Q: How does an antibody grip a helical surface where exposed aromatic and leucine side chains sit among carboxylates?

A: It must cover the greasy patches without leaving buried charges unpartnered. That is the problem posed by this DUF4754 domain-containing protein from Gammaproteobacteria. Every structure and outcome here is a computed prediction, not a measurement.

Q: The target sequence is: MDKEYKTLINKALERFYFRLSASGAHAERAARDSLTRAIRSLYDVAFYADDLDALNELSDLIWAAECGEHIEPYKLGNIA

The starting antibody Fv is: VH: EVQLQQSGTVLARPGASVKMSCEASGYTFTKYKMHWVKQRPGQGLEWIGAIYPPKGHSSYIQKFKGKAKLTAVTSTTSVYMELSSLTNEDSAVYYCTLKEFGKVESYWGQGTLVTVSA VL: EIVLTQSPVTLSVTPGDSVSLSCRASRDIRALLHWFQQTSHESPRLLIKYANQLLSGIPSRFSGSGSGTDFTLSINSVETEDFGMYFCQQHILFDQTFGGGTKLEIK

Predicted starting complex, target first:
């Protein structure tokens, strides 16, 4: 999956974890819905771009987000 | 080397429940999703559902909600499927399959034959 | 729900024949279509991913084509070990379905 997708996913995860730390567990549902929508938007981009590897991986991420599973940020090296 | 070992053949009566197992080895158990597939004799494949072992979250197609229950035990790297209220329609081979997150390639167990008869 | 329709249901051929198996999706699935083979009493195995990408170790007589809704698995010069069941599978989001299968049998 291209680095651009991974960068955008990492930004969405950073926002998600910030919201959890700031508002605690009672905000988790709303934060998770927002995370899921962000990943679904990237899926739509991958669909129109015909990016098969991205579609396959993003589908797994959407499922993990909806199920409340932990999603590890991608390791993209140091910020350039 | 990834290996999936499924429990043995089950003969059951209508109305009973059965619990079958799928033991995974050769890979990090918590990095993978375990899927279950039904195959009736001489028929096609039918996806039942999947479980993600870290938290044990599962999803099922509508047909199997309330029929099938998936659980995971991380300490033994095993996934279990319980089928309840058995009928003749549940007589089938049940496969566990393992997919690494974000991959298409899958590993298949040898299957568990369930026969339901009076 | 995405429905996959495979045809023919049964295809009777002699070794050496070339054949094509069809899988039709009820909506556009791009090339997220995979082909499985199941020979006598064994678990299914993946032959082709993403409609046309042959897995390592699969003989080159197997090939796949198509995108969108119409997909084809072709076997150039069928060998005796090729007889069995062939299934297509799609995986859009977490929705997974198999086709009903095509039985390839010896005439």
């Amino acid at each position: 999956m291209d680095k651009e997708y991974k960068t955008l996913i990492n930004k969405a995860l950073e926002r998600f974890y910030f919201r959890l730390s700031a508002s605690g567990a009672h905000a988790e549902r709303a934060a998770r819905d927002s995370l899921t929508r962000a990943i679904r938007s990237l899926y739509d981009v991958a669909f129109y771009a015909d990016d098969l590897d991205a579609l396959n991986e993003l589908s797994d991420l959407i499922w993990a987000a909806e199920c409340g599973e932990h999603i590890e940020p991608y390791k993209l090296g140091n910020i350039a | 080397e990834v290996q999936l070992q499924q429990s043995g053949t089950v003969l059951a009566r209508p109305g009973a429940s059965v619990k079958m197992s799928c033991e995974a080895s050769g890979y990090t158990f918590t990095k993978y999703k375990m899927h279950w597939v039904k195959q009736r004799p001489g028929q096609g494949l039918e996806w039942i559902g999947a479980i993600y072992p870290p938290k044990g979250h599962s999803s099922y197609i509508q047909k199997f909600k309330g029929k099938a229950k998936l659980t995971a035990v991380t300490s033994t790297t095993s996934v279990y499927m319980e089928l309840s209220s058995l009928t003749n329609e549940d007589s089938a081979v049940y496969y566990c399959t393992l997919k690494e997150f974000g991959k298409v390639e899958s590993y298949w167990g040898q299957g568990t034959l369930v026969t339901v008869s009076a | 729900e995405i429905v996959l329709t495979q045809s023919p249901v049964t295809l009777s051929v002699t070794p050496g024949d070339s054949v094509s198996l069809s899988c039709r999706a009820s909506r556009d699935i791009r090339a997220l279509l995979h082909w499985f083979q199941q020979t006598s009493h064994e678990s299914p195995r993946l032959l082709i991913k993403y409609a046309n990408q042959l897995l390592s170790g699969i003989p080159s007589r197997f090939s796949g084509s198509g995108s969108g809704t119409d997909f084809t698995l072709s076997i150039n010069s069928v060998e005796t070990e090729d007889f069995g069941m062939y299934f297509c599978q799609q995986h859009i989001l977490f929705d997974q379905t198999f086709g009903g299968g095509t039985k390839l049998e010896i005439k």

Numbering runs sequentially along each chain. Binder residues are marked heavy or light, and all others are the target's. Each candidate is made from and compared with the reference, the best design so far.

How would heavy Y52->M + light L93->I + light F94->V change engagement with the target?

A: Predicted engagement is about unchanged, so the reference stays. Heavy M52 keeps tyrosine's contacts with W63 and E69 and adds A64. Light V94 still meets W63, but light I93 loses Y43. Gains and losses may cancel.

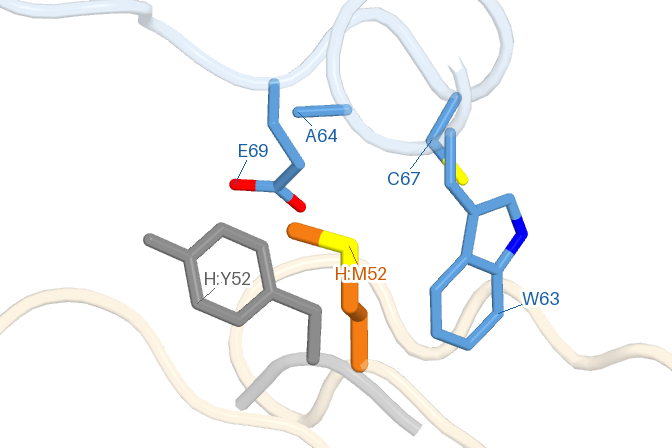
Heavy Y52->M beside W63, A64 and E69, with the old side chain gray, the new one orange and target residues blue. Each close-up shows one of several predicted models, with close polar atoms joined by dashes; the discussion ignores those that don't recur across predictions.

Q: Would heavy K33->F + light D95->P make a stronger or weaker candidate?

A: Stronger, the prediction suggests, and it becomes the reference. Heavy 33 trades its D60 salt bridge for nonpolar contact with A64, keeping W63. Light 95 makes no steady contact either way, though proline may stiffen its loop. Neither mutation can be credited alone.

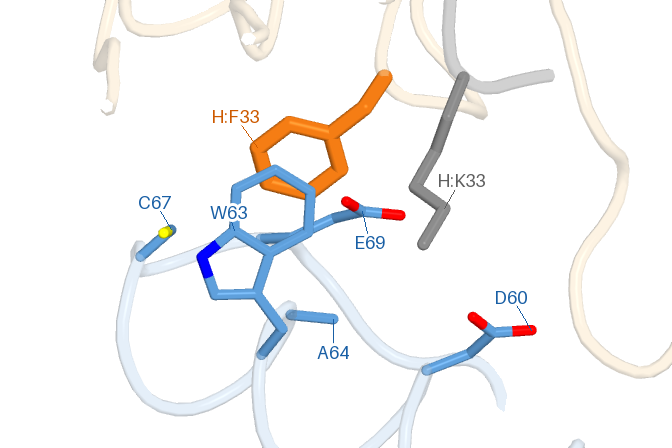
Heavy K33->F near D60, W63 and A64.

Q: Is heavy F33->K + heavy Y52->K + light F94->Y expected to increase affinity?

A: Yes, an increase is expected, and all three carry forward. The restored heavy K33 leaves W63 and A64 to pair with E69, which heavy K52 only grazes. Light Y94 keeps W63, reaches S59 and hydrogen-bonds to D60. Its hydroxyl plausibly suits a spot where an aromatic ring neighbours an acid.

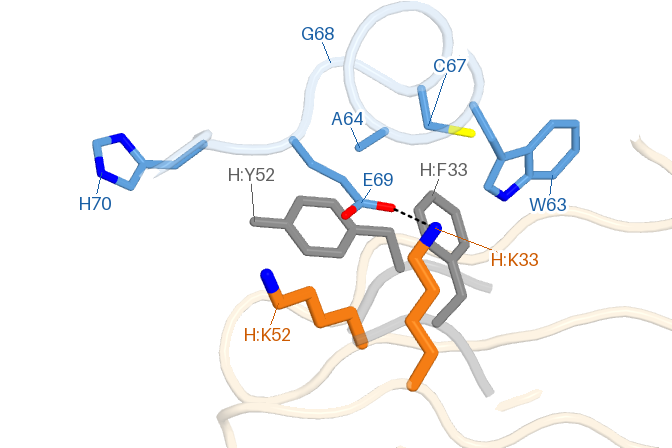
Heavy F33->K + heavy Y52->K near W63, A64 and E69.

Q: How does light D28->S + light H91->K alter the interaction?

A: The modelled interaction is diminished, so the reference stands. Light 91 loses its hydrogen bonds to N56 and D60, leaving a backbone bond to S59, and light S28 withdraws from F47. Lysine finds no salt bridge here despite the nearby acid.

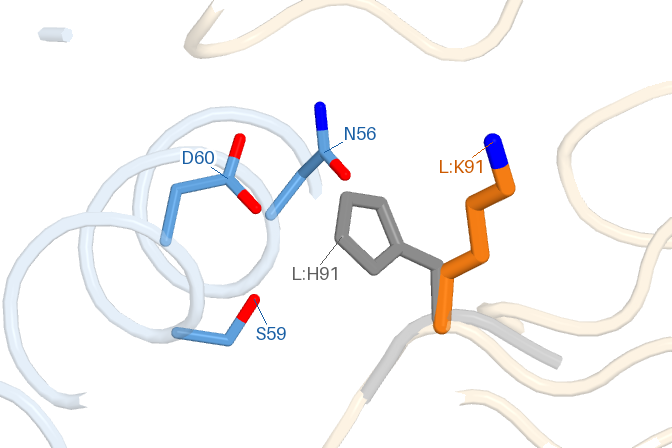
Light H91->K among N56, S59 and D60.

Q: With heavy K31->N + light Y50->H + light H91->N, would you call the binder stronger or weaker?

A: Stronger, as predicted, making this the reference. Light H50 keeps L52 and swaps a hydrogen bond with D53 for one with N56. Light N91 drops D60 but bonds to N56 and S59. Heavy 31 stays out of contact. Compact polar groups may suit N56's surroundings, though the contacts do not settle why this improves.

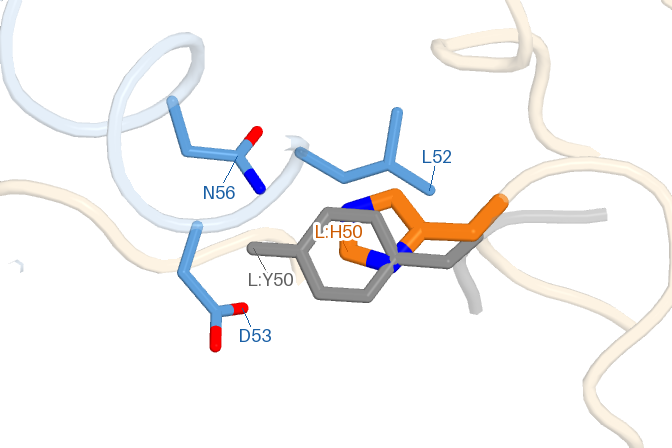
Light Y50->H beside L52, D53 and N56.

Q: How would heavy G102->D + light Y94->E change engagement?

A: It greatly weakens predicted engagement and is discarded. No reliable bound structure emerges. Both original residues hydrogen-bond to D60, so placing carboxylates there probably causes repulsion.

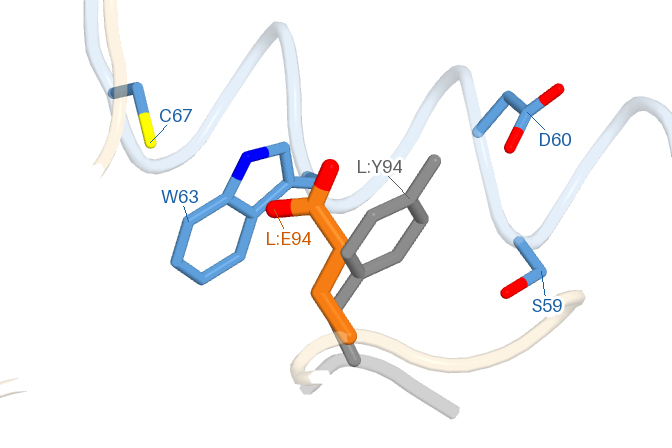
Light Y94->E, laid onto the earlier design's pose, near S59, D60 and W63.

Q: Would heavy K52->Y + heavy E105->T + light H50->Y be stronger or weaker?

A: Weaker in the prediction, so nothing carries forward. In the current reference heavy K52 forms a salt bridge with E69, which neutral tyrosine cannot. Light Y50 adds a hydrogen bond to D53, and heavy 105 has no steady contact before or after.

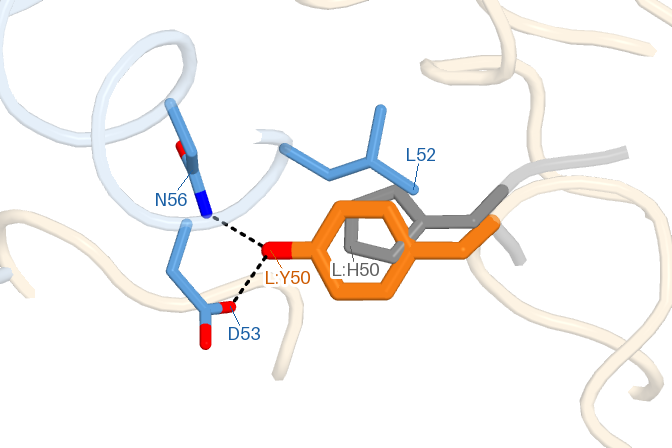
Light H50->Y near L52, D53 and N56.

Q: Is heavy G102->R + light N91->Q expected to increase affinity?

A: No, a large decrease is expected, and the reference holds. Heavy R102 pairs with E57 but loses the backbone bond to D60 and approaches the positive K6. The longer light Q91 loses its bonds to N56 and S59. An added salt bridge apparently cannot repay those losses.

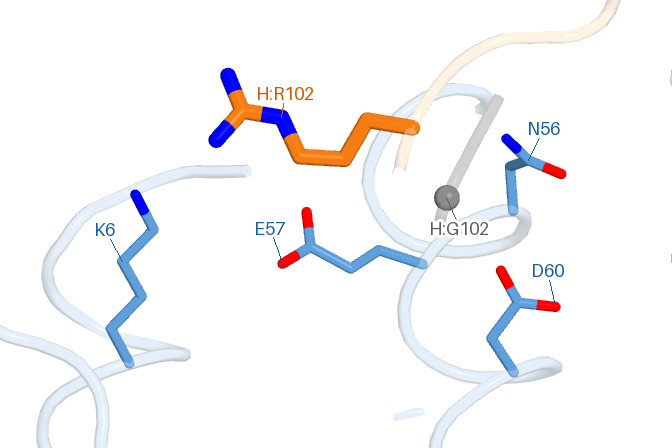
Heavy G102->R amid K6, E57 and D60.

Q: How does heavy K33->M + heavy S59->W + light A31->L alter the interaction?

A: The computed interaction is diminished, and these are dropped. Heavy M33 rests against D60 and W63, giving up the E69 salt bridge. Heavy W59 touches W63 but loses serine's hydrogen bond to it and contact with C67. Light 31 still meets L52. Added bulk seems a poor exchange for polar pairing here.

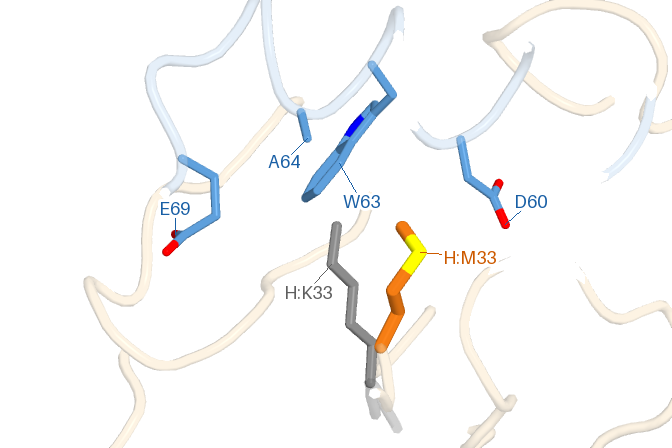
Heavy K33->M near D60, W63 and E69.

Q: With heavy F101->M + light L32->E + light Y94->V, is the binder stronger or weaker?

A: Much weaker by prediction, leaving the reference in place. Heavy M101 loses L61, and light V94 retains only W63. Light E32 bonds to N56 but loses L55 and sets a charge against L52, probably spoiling a nonpolar patch.

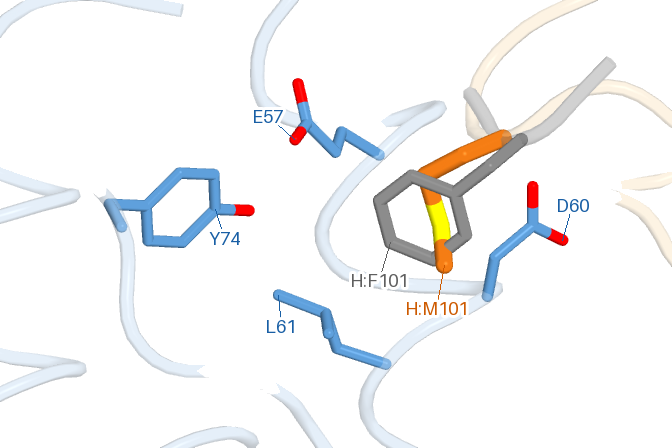
Heavy F101->M beside E57, D60 and L61.

Q: How would heavy K52->Y + light H50->Y change engagement?

A: It weakens predicted engagement and is set aside, so the earlier decline does not require heavy E105->T. Again the heavy 52 salt bridge to E69 disappears while light Y50 gains a bond to D53. The lost charge pair is a plausible cause, but the two mutations remain unseparated.

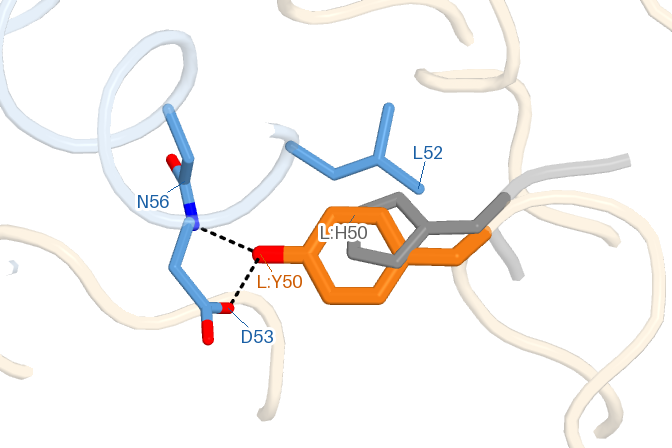
Light H50->Y with L52, D53 and N56.

Q: Would heavy F101->Y + heavy G102->S + light Y94->S be stronger or weaker?

A: Far weaker, the prediction suggests, and it is not kept. All three original residues touch D60, and with no dependable pose for the variant, contacts cannot show which change matters.

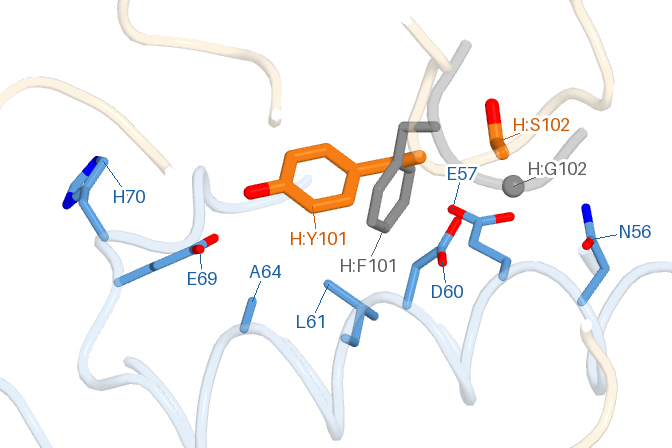
Heavy F101->Y + heavy G102->S near E57, D60 and L61.

Q: Is light A31->W + light L32->T + light H50->Y expected to increase affinity?

A: No, a steep fall is expected, so the reference remains. Light W31 shifts from L52 to D50, light T32 hardly reaches L52 or L55, and light Y50 lacks the N56 bond. Uncovering the target's leucines is likely costly.

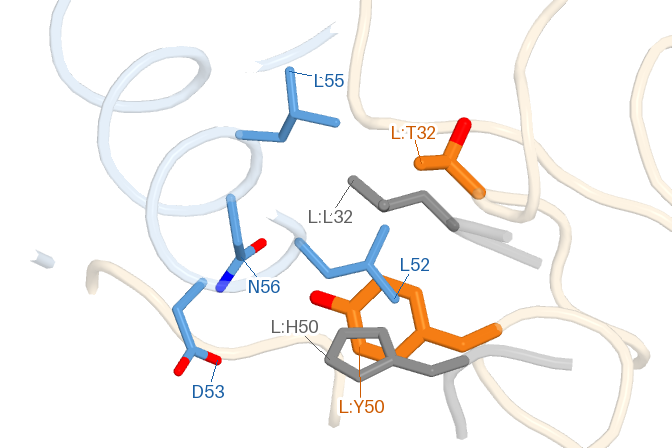
Light H50->Y + light L32->T around L52, L55 and N56.

Q: How does heavy F101->S + heavy G102->N + light L93->I alter the interaction?

A: The modelled interaction is diminished, and the reference stays. Heavy S101 gives up E57, D60 and L61, heavy N102 moves from D60 to D53, and light I93 only brushes Y43. The heavy loop appears to lose its seat.

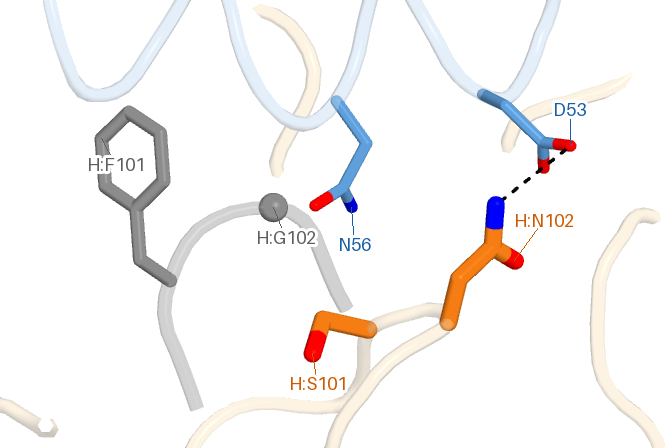
Heavy F101->S + heavy G102->N near D53 and N56, with the old binder laid onto the new pose.

Q: With heavy K99->Y + heavy V104->L, is the binder stronger or weaker?

A: Much weaker, as computed, and both are dropped. Neither new residue holds a steady contact. Heavy V104 only skims N56, whereas heavy K99 pairs with D60, making that lost salt bridge the likelier cause.

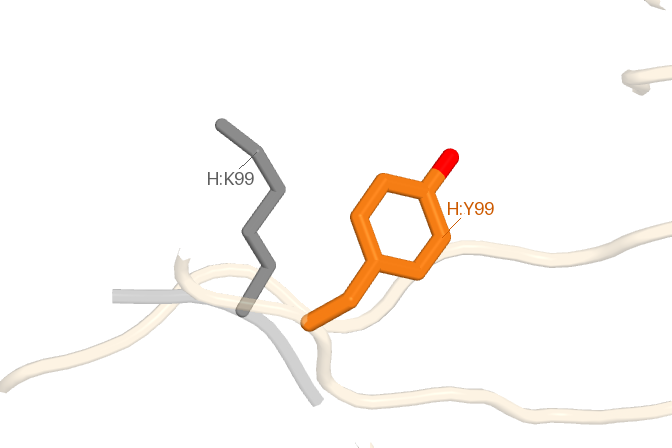
Heavy K99->Y, with the old binder laid onto the new pose and no target residue close enough to draw.

Q: How would light I92->Y + light Y94->N change engagement?

A: It sharply weakens predicted engagement and is not adopted. Light Y92 keeps Y43 and F47 but loses its backbone bond to S59. Light N94 touches only W63, seemingly too short to span S59 and D60 as well.

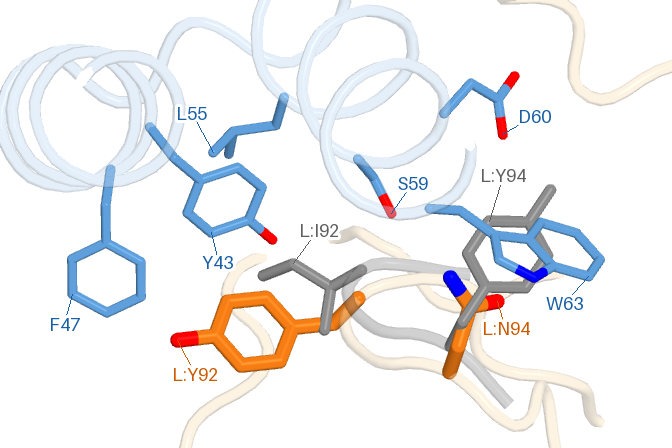
Light I92->Y + light Y94->N among Y43, F47, S59, D60 and W63.

Q: Would heavy S59->T + heavy E100->R + light Y94->T be stronger or weaker?

A: Far weaker in the prediction, so the reference holds. Heavy T59 loses C67 and the hydrogen bond to W63, while light T94 loses S59 and D60. Heavy R100, like the glutamate, scarcely reaches D60, so the charge reversal earns no salt bridge.

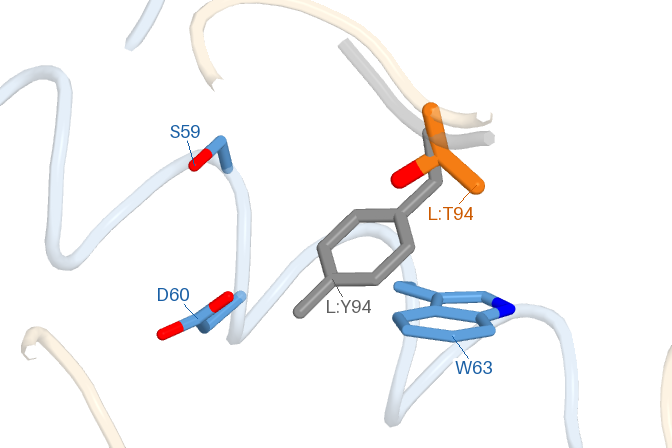
Light Y94->T near S59, D60 and W63.

Q: Which design is best overall?

A: The fifth candidate, predicted to bind far better than the start, with a confidently modelled interface. It carries heavy K31->N + heavy Y52->K + light Y50->H + light H91->N + light F94->Y + light D95->P.

Its sequence is: VH: EVQLQQSGTVLARPGASVKMSCEASGYTFTNYKMHWVKQRPGQGLEWIGAIKPPKGHSSYIQKFKGKAKLTAVTSTTSVYMELSSLTNEDSAVYYCTLKEFGKVESYWGQGTLVTVSA VL: EIVLTQSPVTLSVTPGDSVSLSCRASRDIRALLHWFQQTSHESPRLLIKHANQLLSGIPSRFSGSGSGTDFTLSINSVETEDFGMYFCQQNILYPQTFGGGTKLEIK

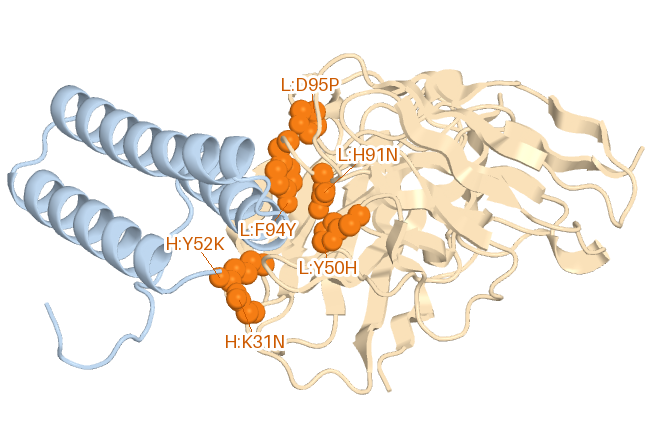
The final complex, with the target pale blue, the binder pale orange and side chains that differ from the start as orange spheres.

Q: What does this target want from a binder?

A: The predictions favor lysines that reach its acids: heavy K99 at D60, and heavy K33 and K52 at E69. They favor light Y94 bridging W63 and D60, heavy S59 bonding to W63, and heavy F101 over L61, with heavy G102 offering its backbone to D60. Nonpolar light L32 and I92 cover L52, L55, Y43 and F47, while compact polar light H50 and N91 serve N56.

Since mutations come in groups, individual roles remain inferences. Still, the predictions argue against acids facing D60 or the leucines, any of the tested side chains at heavy 102, removing the paired lysines, and shrinking light Y94 or heavy F101.